# Mutations in a nanobody designed against a DUF6950 family protein

The target is a DUF6950 family protein from the Rhizobium/Agrobacterium group, possibly a single domain of it.

Target sequence: MMCIEGALRAYVEAAEKQPVVWGESDCSAWAAKWVGAFHGRKLSVPHWRSQVEARQLIAEAGSLAALWTKVLSEYGLQQRYGAPEAGDVGIIETQVAGQVGVIFIHDALVVWRGEPAGARFLRPHPKAIVKVWALI

Starting nanobody, numbered sequentially along the chain: QVQLVESGGGLVQAGGSLRLSCTASGRTSSIVLMAWFRQAPGKEREFLATVFFATGITYYMDSVKGRFTISRDKGKNTVYLQMDSLKPEDTAVYYCTALARDSSATSYWGQGTQVTVSS

A model of the two together, with the target as the first chain:
């Protein structure tokens, strides 16, 4: 097991017993905190306190992927075009929820925060992967 | 480019405590996080806890949360694992590891230190 995979597992376990709170531990906020913890500095993200506010920010950007692109490019992360690596963050397309922000684990497994609580796991079809940013 | 040396292992009775240390040398400014793993005989290597070196933020696996405490001394490039309420099932070789910020995200490993918990 690689060192980063262990740190990510512990990060996920810390979240599994906690409620999802919009603006603090939703899928985008949770991924942003992971990136910030890894690099030792916070991301500059817009503030939101509810699903309604989040949808408005997404609509203003055009999509969740567009919003993440703006934030992460300003932060200095590079897009990854090859296979995702453990700890990378990205956007996947889902049938039910549309675009969702995720953290990549291994073997194409992803994790994210969705209501009501805990963490959600999925192996998305490769075509469902919209964008990936390299953690390192 | 980073060398890790563990110390503090040994024999202890169940219910006892030990403090492991791991000191990094070499290109230590590239270290992002340090972590502890262990490997019991016949078992796979198990991740225990990590500390992000710049911030001191820590994360633990549930199996050791509340009993083990990871901490760091940034000035000494050292990470510690305080192990309390030790059980015979904690018997293992304990490994220190560091993740370095470079183009390959290189993981460095110590040689390990034996911890034996007797009943």
């Amino acid at each position: 097991m690689m060192c980063i995979e262990g740190a990510l597992r512990a990060y996920v376990e810390a979240a599994e017993k906690q409620p999802v709170v919009w603006g603090e531990s939703d899928c985008s906020a949770w991924a942003a905190k992971w990136v910030g913890a890894f690099h030792g500095r916070k991301l500059s993200v817009p503030h939101w306190r509810s699903q309604v506010e989040a949808r408005q920010l997404i609509a203003e950007a055009g999509s969740l992927a567009a919003l993440w692109t703006k934030v992460l490019s300003e932060y200095g992360l590079q897009q990854r075009y090859g296979a995702p690596e453990a700890g990378d963050v990205g956007i996947i397309e889902t049938q039910v929820a549309g675009q969702v922000g995720v953290i990549f684990i291994h073997d194409a497994l992803v994790v994210w925060r969705g209501e009501p609580a805990g963490a959600r796991f999925l192996r998305p079809h490769p075509k469902a992967i919209v964008k990936v940013w390299a953690l390192i | 480019q980073v060398q890790l040396v563990e110390s503090g292992g040994g024999l202890v009775q169940a219910g006892g405590s030990l403090r492991l240390s791991c000191t990094a040398s070499g290109r230590t400014s590239s270290i992002v996080l340090m972590a502890w793993f262990r490997q019991a005989p016949g078992k796979e290597r198990e991740f225990l806890a990590t500390v992000f070196f710049a911030t001191g933020i820590t994360y633990y696996m549930d199996s050791v949360k509340g009993r083990f405490t990871i901490s760091r001394d940034k000035g000494k490039n050292t990470v510690y694992l305080q192990m309390d309420s030790l059980k015979p099932e904690d018997t293992a070789v304990y490994y220190c590891t560091a993740l370095a910020r470079d183009s390959s995200a290189t993981s460095y490993w110590g040689q390990g230190t034996q911890v034996t918990v007797s009943s």

All structures and binding changes described here are computed predictions, not measurements.

## Mutant 1

Phe52Tyr, Thr97Ser, Ala98Lys and Leu99Lys are introduced together. In the starting binder, Phe52 rests against target Ala37 and Phe38, Thr97 meets Cys3, Ala98 grazes Cys3, and Leu99 lies on Ile4 and Phe38. Per the run, the combination appears to compromise binding severely, and no reliable complex emerges. Lysines would be costly to bury against this nonpolar surface, although no mutation is isolated. The starting sequence remains the working design.

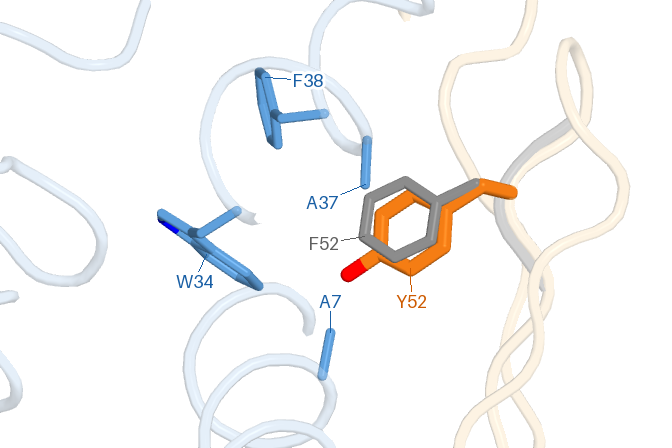
Phe52Tyr, overlaid on the earlier pose near target Ala7, Trp34, Ala37 and Phe38, with the old side chain gray, the new one orange and target residues blue. In every panel, a dashed line is a polar contact in that particular model; a bond that most other predictions lack is treated as absent in the text.

## Mutant 2

Phe52Tyr is combined with Tyr59His, Asp102Gln and Ser107Ala. Binder Tyr59 covers target Ala10, Tyr11 and Ala14, while Asp102 and Ser107 brush Ile136 and Cys3, respectively. In this variant, predicted recognition of the target is far poorer, with no dependable pose. Both aromatic positions become more polar, which may weaken their packing. The mutant is discarded.

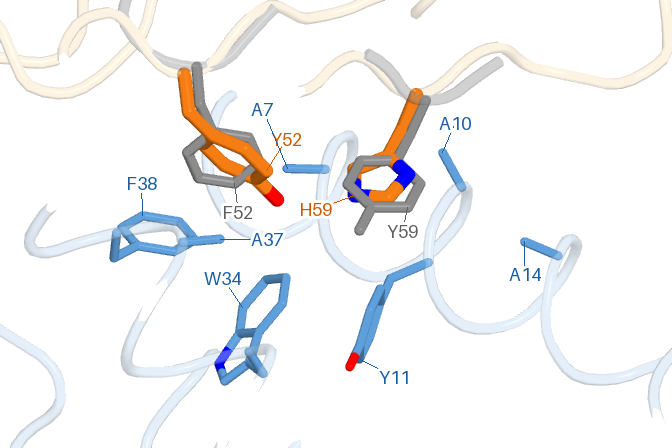
Phe52Tyr and Tyr59His near target Ala10, Tyr11, Ala37 and Phe38.

## Mutant 3

Val32Leu and Thr55Gln lengthen two binder side chains. Val32 in CDR1 contacts target Phe38, and Thr55 in CDR2 just reaches Gly40. Per the model, the pair probably impairs recognition greatly, leaving the binder without a settled position. The original contacts do not reveal which mutation is responsible, and neither is kept.

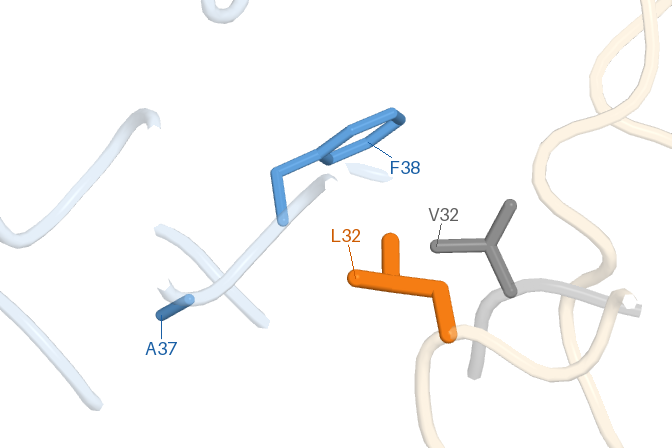
Val32Leu beside target Ala37 and Phe38.

## Mutant 4

Tyr59Ser removes the ring lying over target Ala10, Tyr11 and Ala14, and Leu99Ile reshapes the side chain facing Ile4 and Phe38. Per the run, these mutations appear to weaken binding sharply, and no credible complex forms. Serine cannot cover the helical surface as tyrosine does, a plausible cause, though isoleucine may contribute. The working design stands.

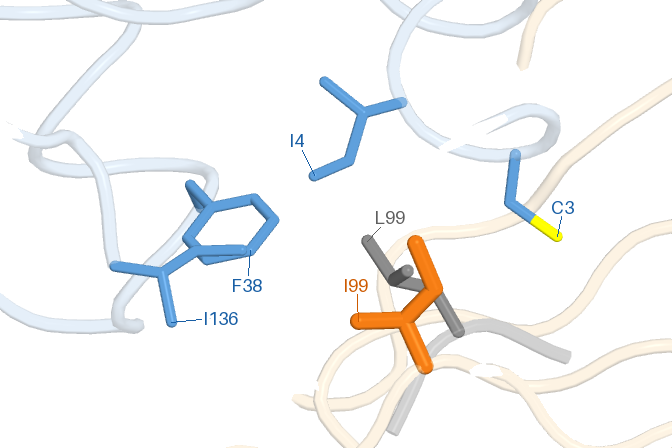
Leu99Ile among target Cys3, Ile4, Phe38 and Ile136.

## Mutant 5

Leu99Val alone shortens the CDR3 residue that touches target Ile4 and Phe38. In the Leu99Val variant, predicted recognition is essentially intact. Val99 meets Cys3 and Ile4, while binder Leu33 takes up contact with Phe38. This suggests that a nonpolar neighbor can compensate for the smaller side chain. With no clear gain, Leu99 is retained.

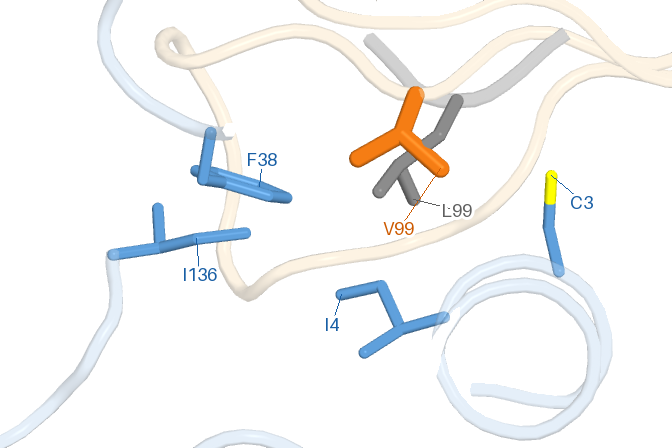
Leu99Val with target Cys3, Ile4, Phe38 and Ile136.

## Mutant 6

Phe52Tyr by itself adds a hydroxyl to the CDR2 ring that sits against target Ala37 and Phe38. Per the model, it probably impairs recognition drastically, and no trustworthy pose remains. The site may offer the hydroxyl neither room nor a hydrogen-bond partner. This mutation could alone account for the outcomes of mutants 1 and 2, so those say little about their other mutations. Phe52 stays.

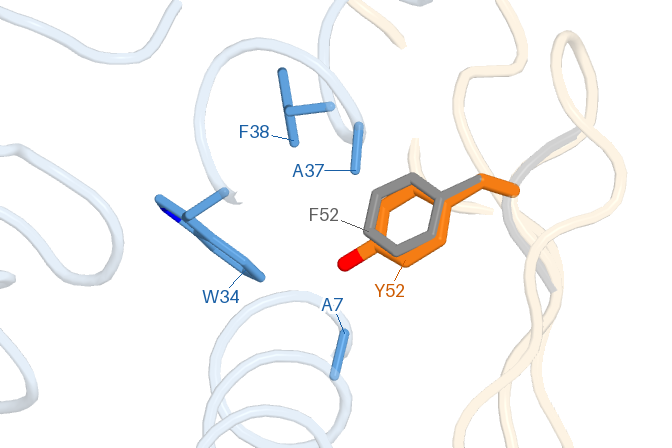
Phe52Tyr, overlaid on the earlier pose, with target Ala7, Trp34, Ala37 and Phe38.

## Mutant 7

Ala35Ile enlarges a binder residue with no persistent target contact, and Thr55Pro replaces the threonine that skims target Gly40. Per the run, the pair appears to compromise binding heavily, with no well-defined complex. Direct contacts do not explain this, but isoleucine might crowd the nanobody fold, or proline might distort CDR2. Both are dropped.

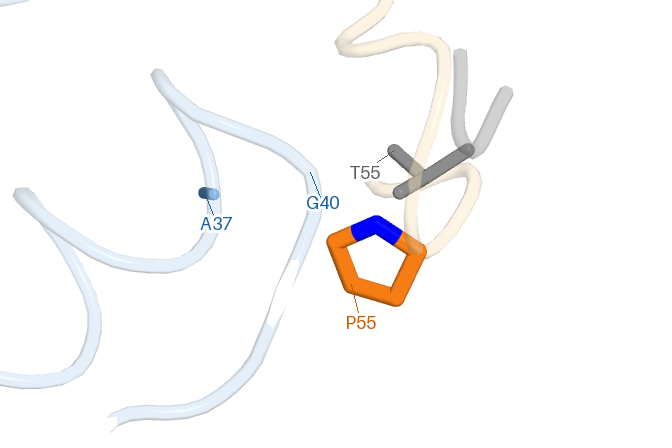
Thr55Pro near target Ala37 and Gly40.

## Mutant 8

This mutant carries Leu33Val, Thr50Pro, Tyr59His and Ser107Ala. Binder Leu33 touches target Cys3, Thr50 touches Ala7, Tyr59 spans Ala10, Tyr11 and Ala14, and Ser107 lies marginally against Cys3. In this variant, computed recognition is much poorer and the pose is uncertain. Proline may disrupt the strand at position 50, and the smaller residues may loosen packing, but these effects cannot be separated. None is adopted.

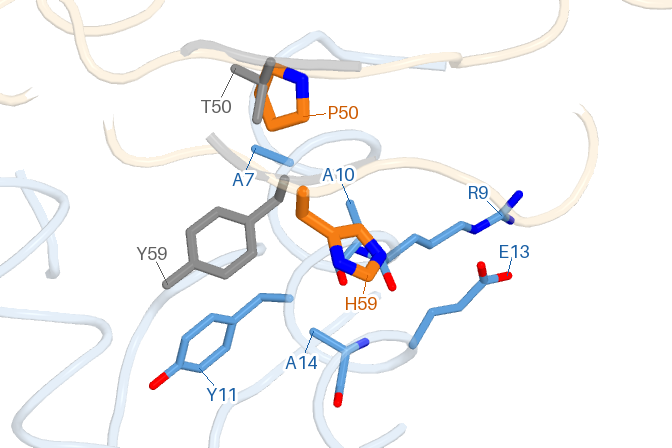
Tyr59His and Thr50Pro, overlaid on the earlier pose, near target Ala7, Ala10, Tyr11 and Ala14.

## Mutant 9

Leu33His and Ala105Val alter binder residues that contact target Cys3 and Ile136, respectively. Per the model, they probably impair recognition severely, and the binder finds no convincing placement. A polar ring may suit the Cys3 surface poorly, or valine may disturb the shape of CDR3. The working design is unchanged.

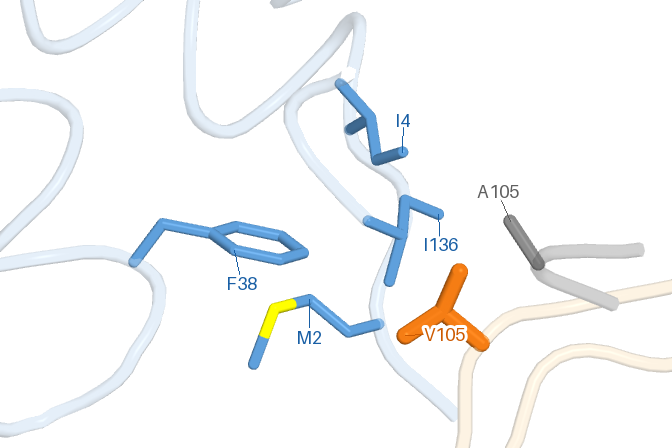
Ala105Val with target Met2, Ile4, Phe38 and Ile136.

## Mutant 10

Val32Thr and Phe52Tyr each place a hydroxyl on a binder residue touching target Phe38. Per the run, the pair appears to reduce binding greatly, again without a reliable pose. Tyr52 alone has a comparable effect, so the result shows only that Thr32 does not rescue it. The mutant is set aside.

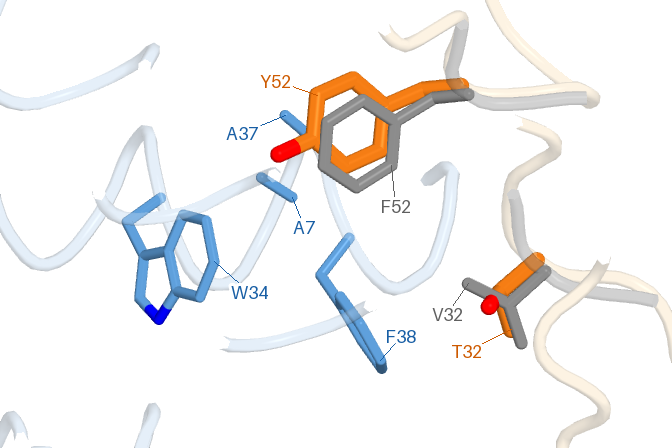
Phe52Tyr and Val32Thr near target Ala7, Trp34, Ala37 and Phe38.

## Mutant 11

Leu33Trp, Thr50Val, Asp102Glu and Ser107Asp are made together. Binder Leu33 and Thr50 rest on target Cys3 and Ala7, while Asp102 and Ser107 make glancing contact with Ile136 and Cys3. In this variant, predicted recognition is far poorer, and no dependable complex is obtained. Tryptophan may be too bulky beside Cys3, though it is not tested alone. The set is not carried forward.

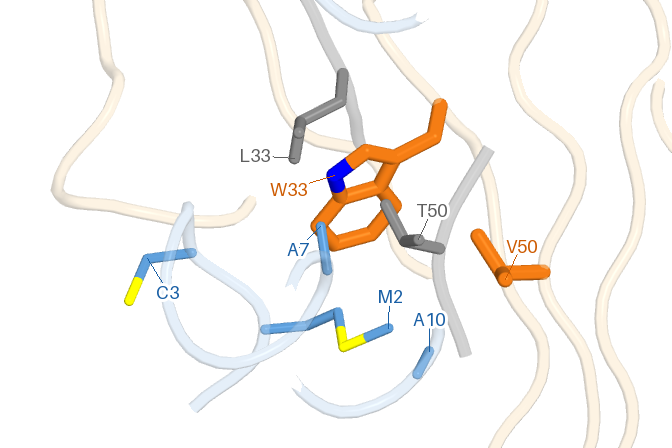
Leu33Trp and Thr50Val near target Met2, Cys3, Ala7 and Ala10.

## Mutant 12

Ser107Asp alone puts a carboxylate on the CDR3 residue that grazes target Cys3. Per the model, it probably enhances recognition of the target. Asp107 packs against Cys3 and hydrogen-bonds to the backbone of Met2 and Cys3. These residues begin a helix, where backbone NH groups lack partners, so the acid plausibly caps it. The loss in mutant 11 therefore probably involves its other mutations. This mutant becomes the working design.

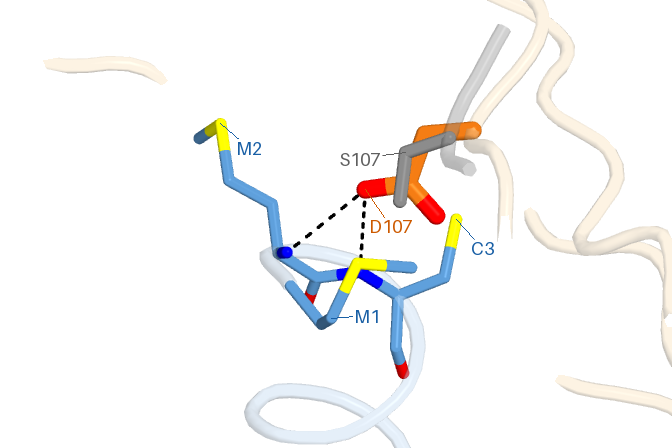
Ser107Asp beside target Met1, Met2 and Cys3.

## Mutant 13

Phe52Asn replaces the binder ring on target Ala37 and Phe38, and Arg101Lys replaces an arginine hydrogen-bonded to His39. Per the run, the pair appears to compromise binding, although a pose persists. Asn52 hydrogen-bonds to the Phe38 backbone, and Lys101 shifts to Ile136, packing on it and bonding to its backbone. Binder Leu33 and Ile57 gain contacts, but Phe47 loses target Ala7, and Tyr59 loses Ala10 and Ala14. The new bonds may not repay the lost aromatic packing and His39 bond. Neither mutation is retained.

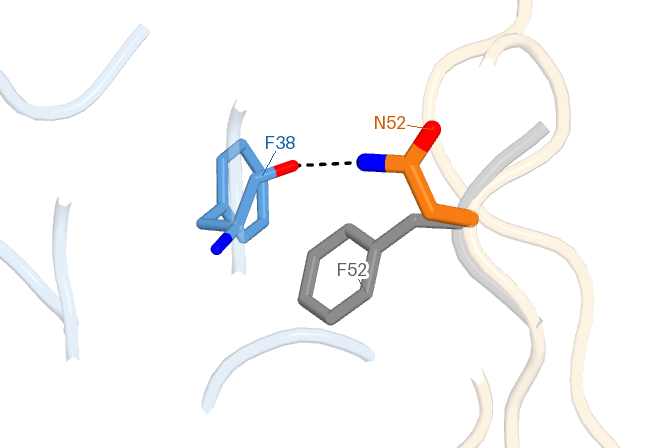
Phe52Asn beside target Phe38, with the old binder overlaid on the new pose.

## Mutant 14

Val32Leu extends the binder side chain on target Phe38, and Ala100Val changes a CDR3 residue with no steady target contact. In this variant, predicted recognition is better. Leu32 reaches both Phe38 and Ile136, while Val100 still makes no lasting contact. Binder Leu33 gains target Ile4, Phe52 gains Ala7, and Thr55 hydrogen-bonds to the Ala37 backbone, as Tyr59 leaves Ala10 and Ala14 and Met61 leaves Glu13.

The binder seems to settle toward the nonpolar patch around Phe38, though either mutation could drive this. Leucine is evidently tolerated here, so the loss in mutant 3 may reflect Gln55 or the different background. Both mutations enter the working design.

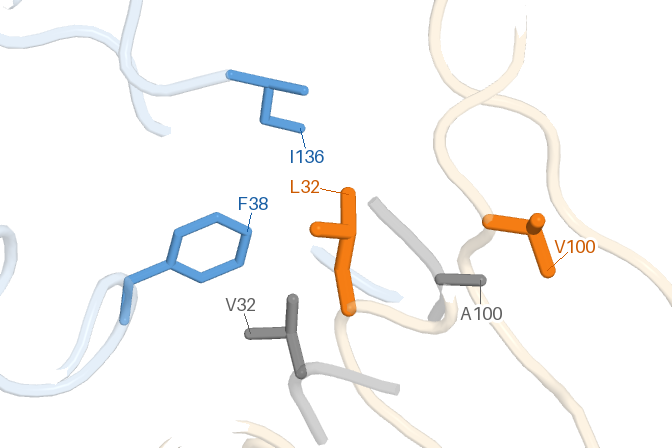
Val32Leu and Ala100Val with target Phe38 and Ile136.

## Mutant 15

Ser103Pro and Ala105Pro introduce prolines into CDR3. Ser103 has no consistent target contact, whereas Ala105 now lies against target Met1 and Ile136. Per the model, the pair probably enhances recognition. Pro105 keeps the same partners, Pro103 adds none, and binder Leu32 loses Ile136. The contacts do not explain the gain, which may come from stiffening the loop in its bound shape. Both prolines are carried forward.

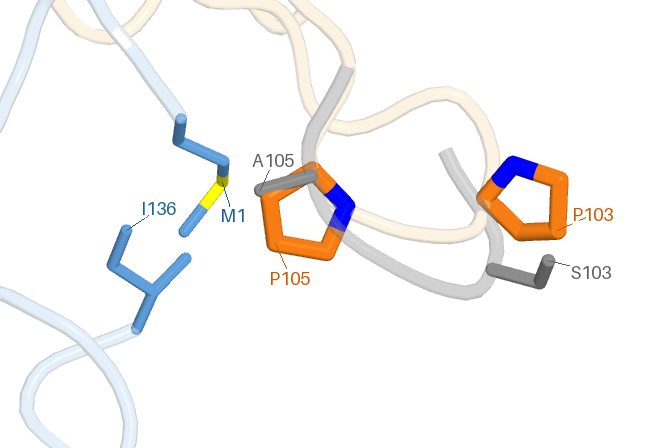
Ala105Pro and Ser103Pro with target Met1 and Ile136.

## Mutant 16

Met34Thr, Phe53Val, Thr55Ser and Asp107Glu are combined. Binder Met34 and Phe53 have no steady target contacts, Thr55 touches Ala37 and bonds to its backbone, and Asp107 packs on Met1 and Cys3 while bonding to the Met2 and Cys3 backbone. Per the run, the combination appears to boost binding.

Glu107 preserves those interactions and also packs on Met2. Ser55 behaves as threonine did, and Thr34 and Val53 stay out of contact. Binder Phe37, Ala54 and Leu99 pick up target Cys3, His39 and Ile4, respectively. The longer acid may cap the helix more comfortably, but its contribution is not isolated. All four mutations are kept.

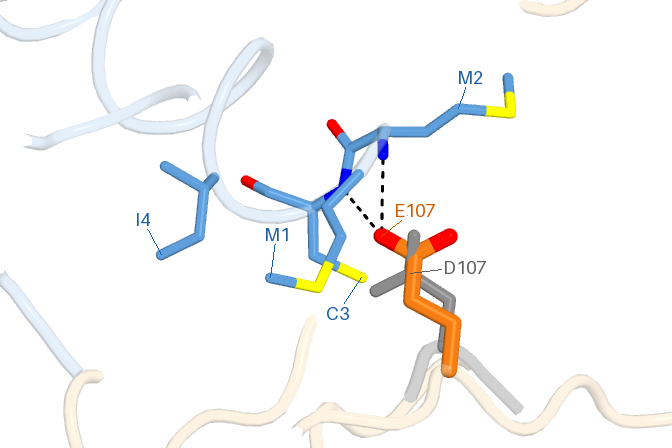
Asp107Glu beside target Met1, Met2, Cys3 and Ile4.

## Final design

Mutant 16 is the best design overall, with a confidently modelled interface and predicted binding far better than at the start. It carries Val32Leu, Met34Thr, Phe53Val, Thr55Ser, Ala100Val, Ser103Pro, Ala105Pro and Ser107Glu.

Final sequence: QVQLVESGGGLVQAGGSLRLSCTASGRTSSILLTAWFRQAPGKEREFLATVFVASGITYYMDSVKGRFTISRDKGKNTVYLQMDSLKPEDTAVYYCTALVRDPSPTEYWGQGTQVTVSS

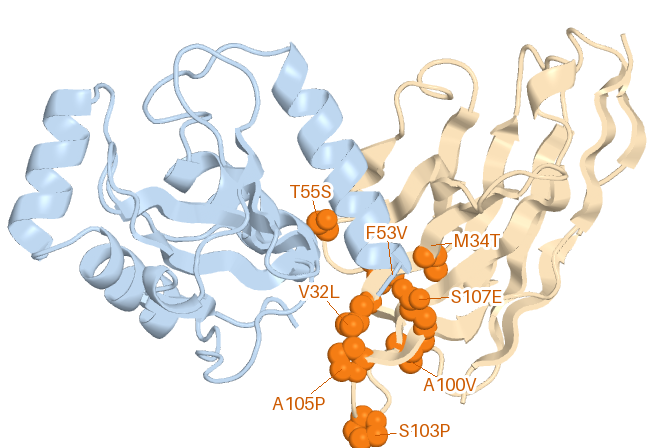
The final complex, with the target pale blue, the binder pale orange and side chains that differ from the start as orange spheres.

## What the predictions favor

The predictions favor nonpolar coverage of the target's helices. Binder Phe52 is central, packing against target Ala7, Trp34, Ala37 and Phe38. Aliphatic residues at binder positions 32, 33 and 99 cover Phe38, Cys3 and Ile4, with valine tolerated at 99. Binder Phe37, Phe47, Thr50, Tyr59 and Met61 line the target helix from Met2 to Tyr11.

Polar groups are favored where they have partners, most clearly an acid at binder position 107 against the backbone of target Met2 and Cys3. A small hydroxyl-bearing residue at 55 suits the Ala37 backbone, and binder Asp62, never varied, forms a salt bridge with target Lys17. Prolines at 103 and 105 are favored as a pair.

The clearest thing to avoid is tyrosine at binder position 52. Asparagine there, histidine or tryptophan at 33, smaller polar residues at 59, and proline at 50 or 55 also occur only in mutants with poorer predicted binding, but always alongside other mutations, so the case against each is weaker.